Researcher: A tyrosine sits in the middle of a beta sheet on our target, a serine/threonine protein phosphatase, with hydrophobic and charged side chains around it. A 65-residue helical minibinder is modelled across that site.

The target sequence is MQEAKNTARSLVRLGYDGLVYKTFRGHMAKERFEHEVRVLNYLQKQGCTFVPRVVETIPEDLFLVTTNCGKRVERLTEDKLRQIYAELEQYGVRHEDPYTRNVTYDLKLGRFCLIDFEFATILEQPDIGPPPPPPDPADQGPRGW

The starting binder is QSRRERLRRRLERLIRILEERGDEDAARFRSLYEHFEGDADRLEILAEFIYDYYRDNPRIARVFQ

The predicted pose of the binder on its target:
Amino acid sequence: MQEAKNTARSLVRLGYDGLVYKTFRGHMAKERFEHEVRVLNYLQKQGCTFVPRVVETIPEDLFLVTTNCGKRVERLTEDKLRQIYAELEQYGVRHEDPYTRNVTYDLKLGRFCLIDFEFATILEQPDIGPPPPPPDPADQGPRGW
Amino acid sequence: QSRRERLRRRLERLIRILEERGDEDAARFRSLYEHFEGDADRLEILAEFIYDYYRDNPRIARVFQ
Repeated sequence: MQEAKNTARSLVRLGYDGLVYKTFRGHMAKERFEHEVRVLNYLQKQGCTFVPRVVETIPEDLFLVTTNCGKRVERLTEDKLRQIYAELEQYGVRHEDPYTRNVTYDLKLGRFCLIDFEFATILEQPDIGPPPPPPDPADQGPRGW
Repeated sequence: QSRRERLRRRLERLIRILEERGDEDAARFRSLYEHFEGDADRLEILAEFIYDYYRDNPRIARVFQ
């Protein structure tokens, strides 16, 4: 059975232009779209280079275009997961979904990157954004903290 | 140009199937389709969105054969 995360809450594709195309669907789709854009813009302002950059939005369609952070990694140790997500927190953001599935490797940048910020917390604005879903026992891999 | 026209015909079929079944996302796919009308690459992305989400629907799968 295919992995359901992208189809349950969003549809994601890599375009021929090398950009990532995403549209949000399902429960609280508008709020999740708005929050992911908010978090990515915040991280860009903070100088974080290992996350997607917003290229375009079509808000009425919950449609987002970002830069590509490379392919998802297959496995990482618990220590490396913790390090990557802790590095994000140095830029003022907690990811809130700290699993291997949200880690990519960008060959051009030569480092691991993080994606999928729809439930992230901006630490100086902790009450903004949709609540994270309950933990799913079927989720792959350990938490990164 | 002929790639764009093939994609437009395919998308019209796909979106009409979703509209007929009362799919909750059909109106948004119609809006994206109209927004992307002049851009074959974006039309292909939209078609891939629909295929990825609905691949278990035989009417949808048939459009991609």

How do they meet?

Modeller: Every structure and binding outcome here comes from computation, and none is measured. Binder helix 2 lies against the target's Leu11, Ile58, Asp61 and Phe63. Helix 3 covers that tyrosine, Tyr21, and reaches target Arg13, Tyr16 and Arg25. Each variant is made from the best design so far, the incumbent, and compared with it.

Researcher: True or false: R28T, H35K and F49W together change binding very little.

Modeller: False; predicted binding improves, and this variant becomes the incumbent. Binder Trp49 keeps most of the phenylalanine's contacts, including target Leu11 and Tyr21, and trades Val12 for Phe63. Lys35 touches target Ile58 as the histidine did, and adds salt bridges to Glu60 and Asp61. Thr28 stays against target Asp61 but loses the arginine's hydrogen bond to the Phe24 backbone. The broader ring and complementary charge may both help, though neither is isolated.

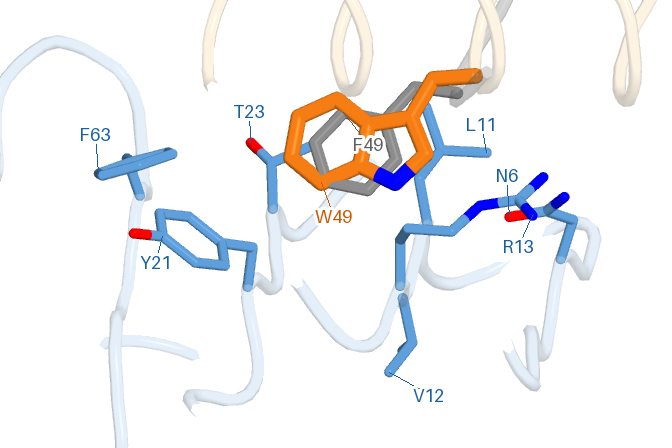
F49W among target Leu11, Tyr21 and Phe63, with the old side chain gray, the new one orange and target residues blue. Only one of the repeated predictions is pictured each time, with dashes for its possible hydrogen bonds; the text counts only contacts that most of the models share.

Researcher: Would the E48D, D52E variant outcompete the incumbent?

Modeller: Yes, the prediction is that it would, so both mutations carry forward. Both binder positions form salt bridges with target Arg13 before and after. The charge is unchanged, so shortening one acid while lengthening the other may simply fit the arginine better.

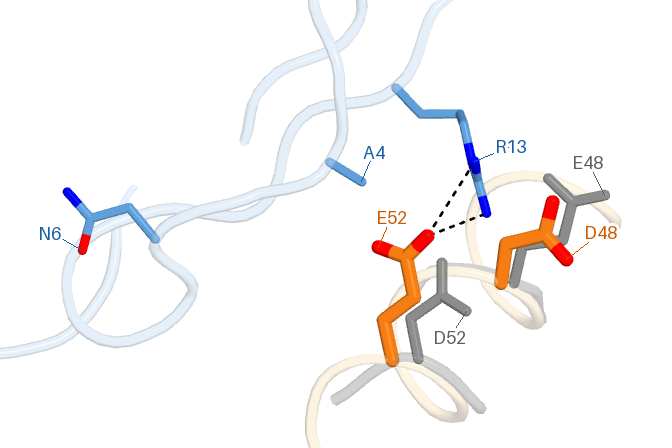
E48D and D52E beside target Ala4, Asn6 and Arg13.

Researcher: Do S31R and D41Y weaken or strengthen binding?

Modeller: They greatly weaken predicted binding. Binder Arg31 replaces a hydrogen bond to target Asp61 with a salt bridge. Where Asp41 touched only target Tyr16, Tyr41 also reaches Gly15, Asp17 and Tyr21 and makes new hydrogen bonds. However, binder Glu44 loses its hold on target Tyr16, and binder Thr28 leaves Asp61. The new contacts may displace more useful ones.

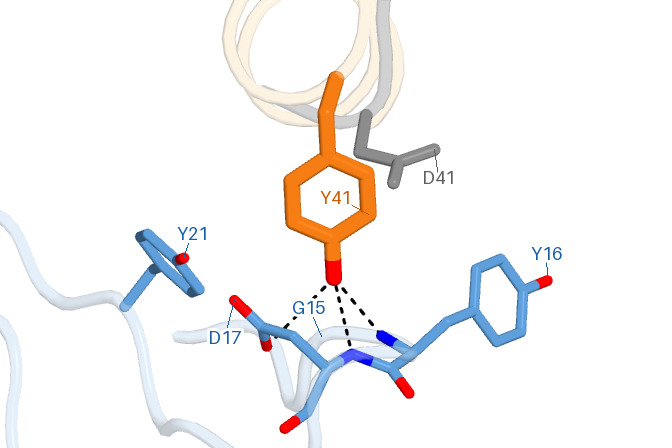
D41Y with target Gly15, Tyr16, Asp17 and Tyr21.

Researcher: True or false: F36W with D48Q makes little difference.

Modeller: False; computed binding deteriorates sharply, and no reliable pose emerges. In the incumbent, Phe36 rests against target Phe63 and Asp48 pairs with target Arg13. Tryptophan may be too bulky, and glutamine cannot supply the charge, but either explanation is an inference.

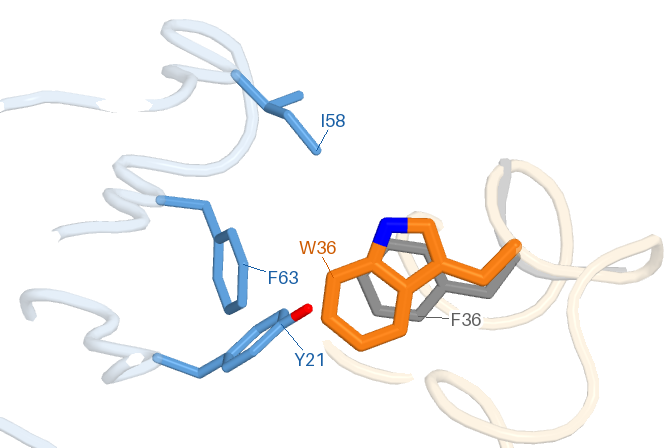
F36W near target Tyr21, Ile58 and Phe63.

Researcher: Would a variant with W49D and Y53L win out over the incumbent?

Modeller: No, it is predicted to lose badly. Binder Trp49 covered the sheet around target Tyr21, while Tyr53 met target Thr7 and Arg25. Now the binder sits differently, with both new residues against target Tyr105 and Phe112, and Asp49 paired with target Lys80. Replacing a large ring with a small acid plausibly spoils the fit to the original hydrophobic patch.

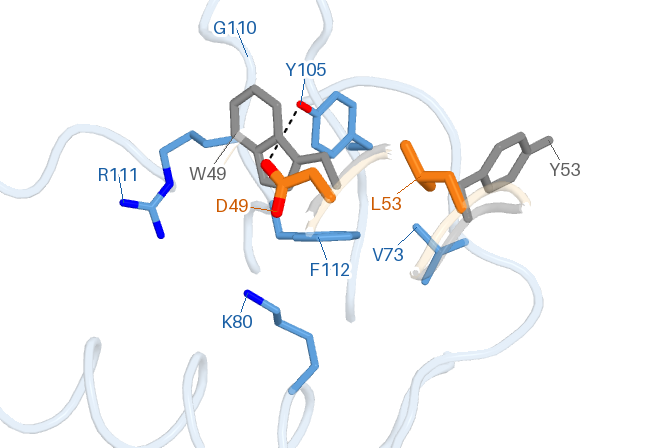
W49D and Y53L near target Lys80, Tyr105 and Phe112, with the old binder laid onto the new pose.

Researcher: Is binding weaker or stronger with F29R, S31D and R42Q?

Modeller: Far weaker in the prediction, with no dependable placement. Binder Phe29 touched target Leu11, Ser31 hydrogen-bonded to target Asp61, and Arg42 met target Tyr21 and Glu56. Each mutation could hurt, by putting a charge against leucine, setting acid beside acid, or removing a salt bridge.

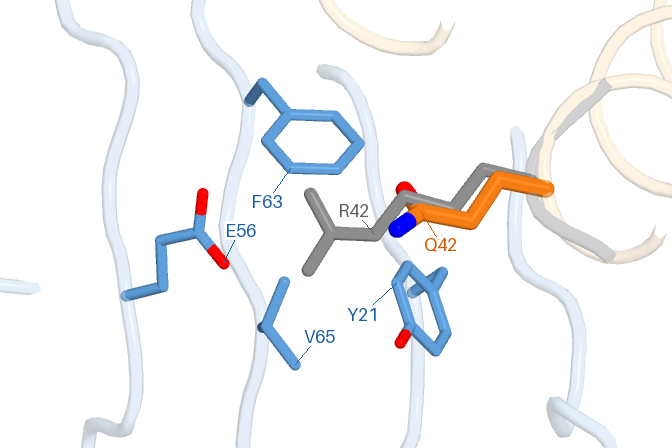
R42Q near target Tyr21, Glu56 and Phe63, with the variant laid onto the earlier pose.

Researcher: True or false: E24F and E52D leave binding much as it is.

Modeller: False; modelled binding falls steeply. Binder Glu24 had a salt bridge to target Arg25, whereas Phe24 finds no lasting partner. The shorter Asp52 gives up target Arg13 and hydrogen-bonds to Asn6 instead. Losing these charge pairs probably matters, though their shares are unknown.

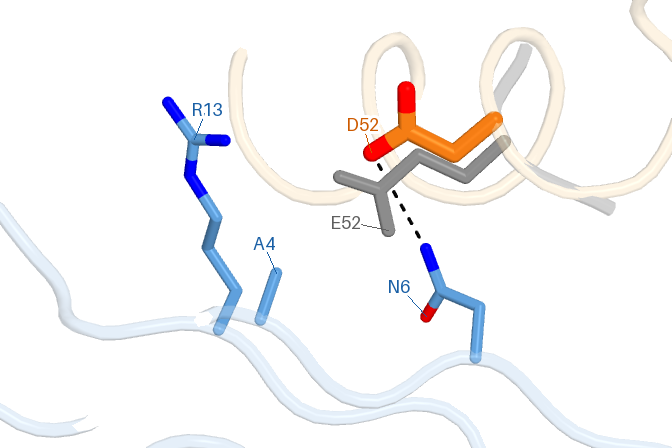
E52D beside target Ala4, Asn6 and Arg13.

Researcher: Would the E44D, W49F, E52R variant outcompete the incumbent?

Modeller: No, it is expected to lose by a wide margin, and its pose is uncertain. Binder Arg52 would bring a positive charge to target Arg13, where glutamate made a salt bridge. Asp44 may be too short to keep the hydrogen bond to target Tyr16. Phe49 was accommodated in the starting binder, so it seems unlikely to explain everything.

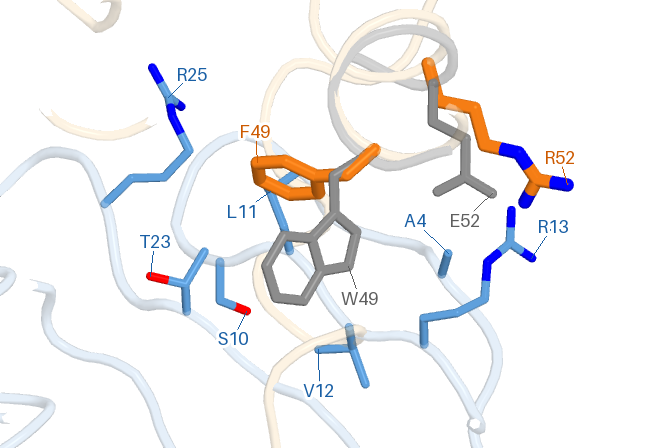
W49F and E52R near target Leu11, Arg13 and Thr23, with the variant laid onto the earlier pose.

Researcher: Do F36S and Y53W strengthen binding or weaken it?

Modeller: They weaken it severely in the model, leaving no trustworthy arrangement. Serine would remove the binder ring that meets target Phe63. Tryptophan lacks the hydroxyl of binder Tyr53 and may fit poorly between target Thr7 and Arg25.

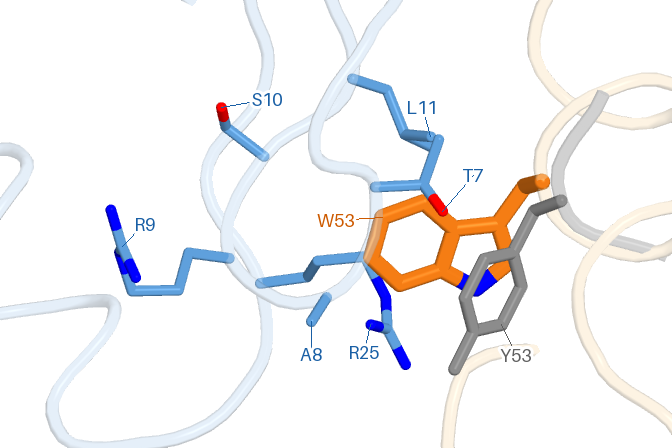
Y53W near target Thr7, Leu11 and Arg25, with the variant laid onto the earlier pose.

Researcher: True or false: Y53L with A61M hardly alters binding.

Modeller: False; predicted binding improves, making this the incumbent. Binder Leu53 gives up the tyrosine's contact with target Thr7 and its hydrogen bond to Arg25, and nestles against Leu11 and Arg25. Hydrophobic packing may suit this spot, which suggests W49D was the trouble when Y53L appeared earlier. Binder residue 61 has no persistent target contact as alanine or methionine, but an indirect contribution remains possible.

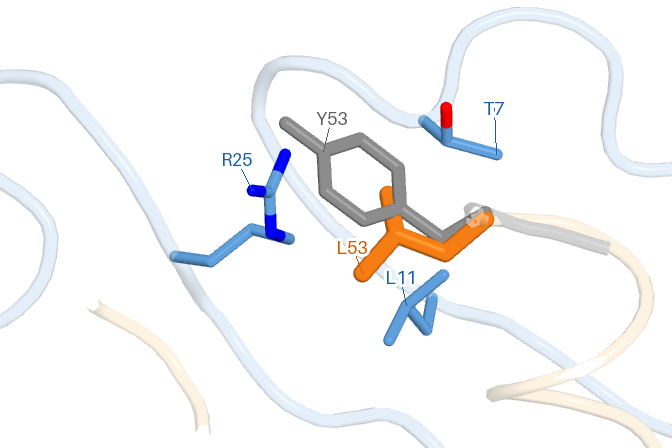
Y53L with target Thr7, Leu11 and Arg25.

Researcher: Would S31R with R42M beat this incumbent?

Modeller: No, it is predicted to fall far behind, without a settled pose. Methionine could still touch target Tyr21, but cannot replace the salt bridge from binder Arg42 to target Glu56. Arg31 may also crowd target Asp61, where serine hydrogen-bonds. Both variants containing S31R fare poorly, though each carries another mutation.

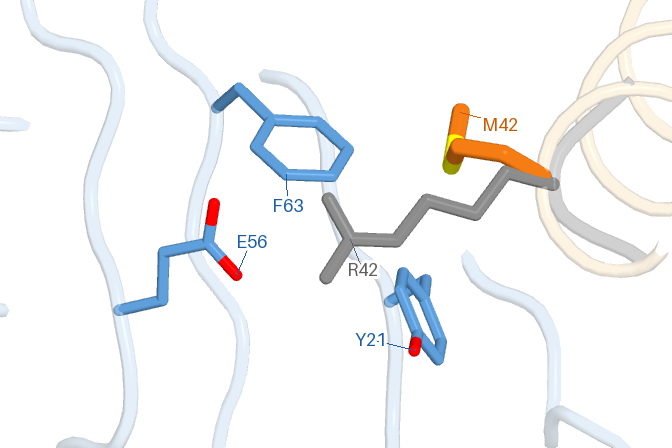
R42M near target Tyr21, Glu56 and Phe63, with the variant laid onto the earlier pose.

Researcher: Do E44R and W49S weaken or strengthen binding?

Modeller: They weaken computed binding greatly, and the binder cannot be placed reliably. Serine is too small to cover the target surface from Leu11 to Phe63 as Trp49 does. Arginine may also disrupt the hydrogen bond between binder position 44 and target Tyr16.

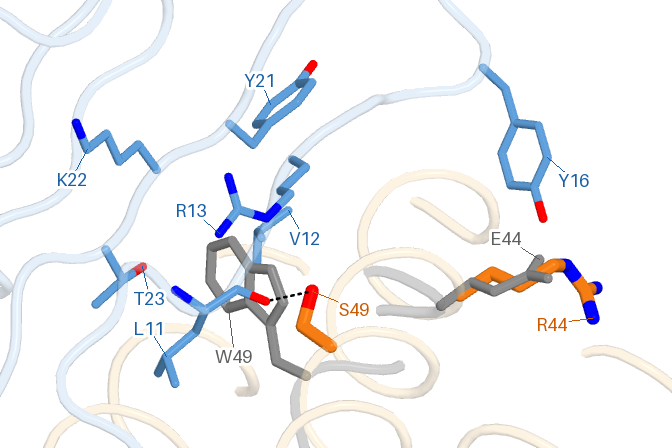
W49S and E44R with target Leu11, Arg13, Tyr16 and Tyr21.

Researcher: True or false: D25L, F36Y and D41E have little effect.

Modeller: False; predicted binding is much worse, with no clear pose. Leucine cannot keep the salt bridge from binder Asp25 to target Arg25. The other mutations look mild, but an added hydroxyl beside target Phe63 or a longer acid beside Tyr16 could also interfere.

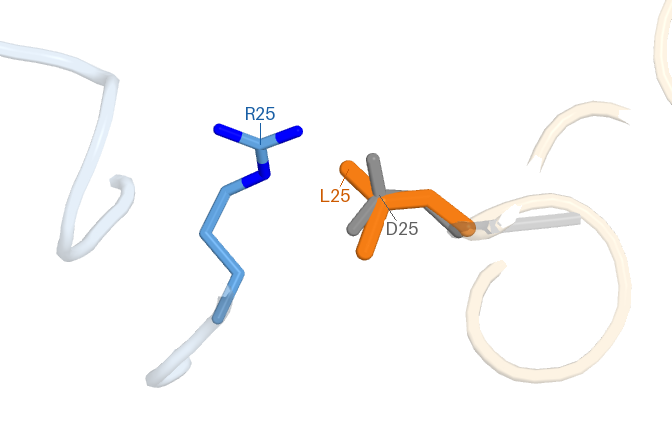
D25L beside target Arg25, with the variant laid onto the earlier pose.

Researcher: Would the F36R, D41N variant outcompete the incumbent?

Modeller: No, the model has it losing heavily, its placement unresolved. Arginine would put a charge where binder Phe36 makes a hydrophobic contact with target Phe63. Asn41 keeps roughly the aspartate's shape beside target Tyr16, so position 36 is the likelier cause, though unproven.

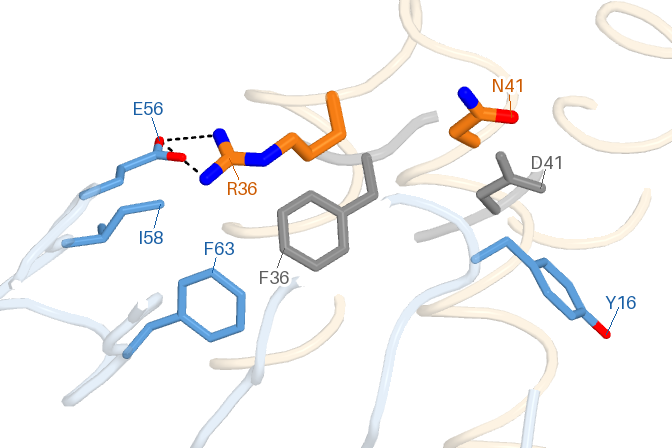
F36R and D41N with target Tyr16, Glu56, Ile58 and Phe63.

Researcher: Is binding stronger or weaker with E44Y and L53Y?

Modeller: Much weaker, by prediction. Binder Tyr44 only grazes target Tyr16, which glutamate both leaned against and hydrogen-bonded. Tyr53 keeps the leucine's partners, touches target Lys5, and adds hydrogen bonds to Arg25 and the Asn6 backbone. Earlier incumbents tolerated Tyr53, which casts suspicion on E44Y, although losing the leucine may contribute.

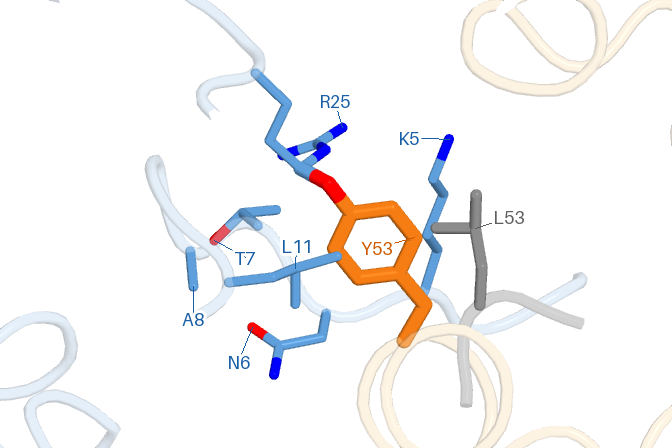
L53Y with target Lys5, Asn6, Leu11 and Arg25.

Researcher: True or false: D25Y with F36W changes binding very little.

Modeller: False; modelled binding deteriorates drastically, and no convincing complex forms. Binder position 25 again loses the acid that pairs with target Arg25, and tryptophan may again crowd target Phe63. Their effects cannot be separated.

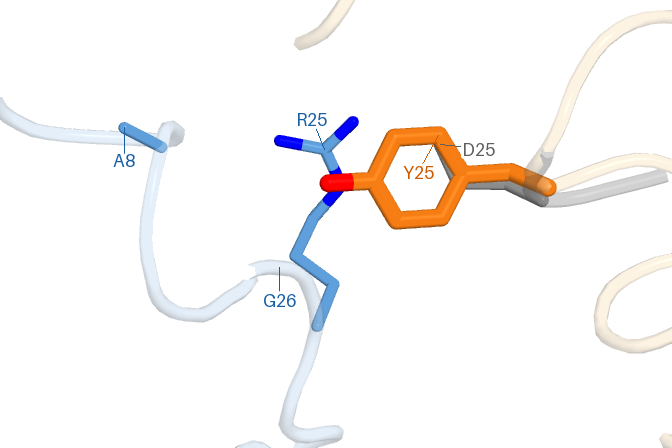
D25Y near target Ala8, Arg25 and Gly26, with the variant laid onto the earlier pose.

Researcher: Would a variant with E24D, R42F and E44K displace the incumbent?

Modeller: No, it is expected to bind far less well, and its pose is doubtful. Binder Phe42 cannot form the arginine's salt bridge with target Glu56, Lys44 reverses the charge beside target Tyr16, and Asp24 has less reach toward target Arg25. Any of these might contribute.

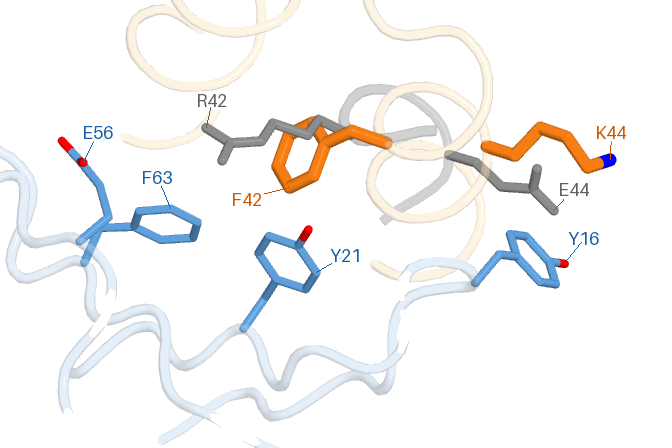
R42F and E44K with target Tyr16, Tyr21, Glu56 and Phe63.

Researcher: Which design comes out best overall?

Modeller: The one carrying R28T, H35K, E48D, F49W, D52E, Y53L and A61M. It is predicted to bind far better than the start, with a confidently modelled interface.

Its sequence is QSRRERLRRRLERLIRILEERGDEDAATFRSLYEKFEGDADRLEILADWIYELYRDNPRIMRVFQ

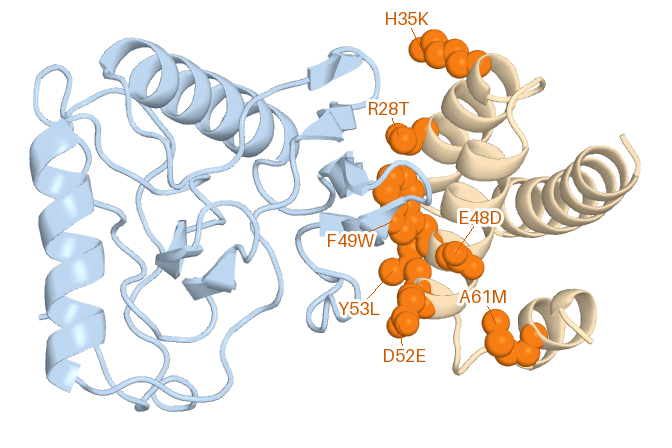
The whole final complex, with the target pale blue, the binder pale orange and side chains that differ from the start as orange spheres.

Researcher: What does this target want from a binder?

Modeller: The predictions favor a hydrophobic centre. Binder Trp49 spans target Leu11, Tyr21 and Phe63, with binder Ile45 beside it. On the binder's side, Phe29 and Leu53 also cover Leu11, while Leu32 and Phe36 cover Phe63.

Around that centre, they favor matched charges: binder Glu24 and Asp25 for target Arg25, Asp48 for target Arg13, Arg42 for target Glu56, and Lys35 for target Glu60 and Asp61. Binder Ser31 and Glu44 supply hydrogen bonds to target Asp61 and Tyr16, respectively. Binder Glu52 is retained, although its salt bridge is absent from the final model.

They disfavor variants that put a small polar residue at binder position 49, replace Phe36, remove or reverse the paired charges, or add bulk at 31, 41 or 44. Because every variant combines mutations, these preferences are firmer for the combinations than for any single residue.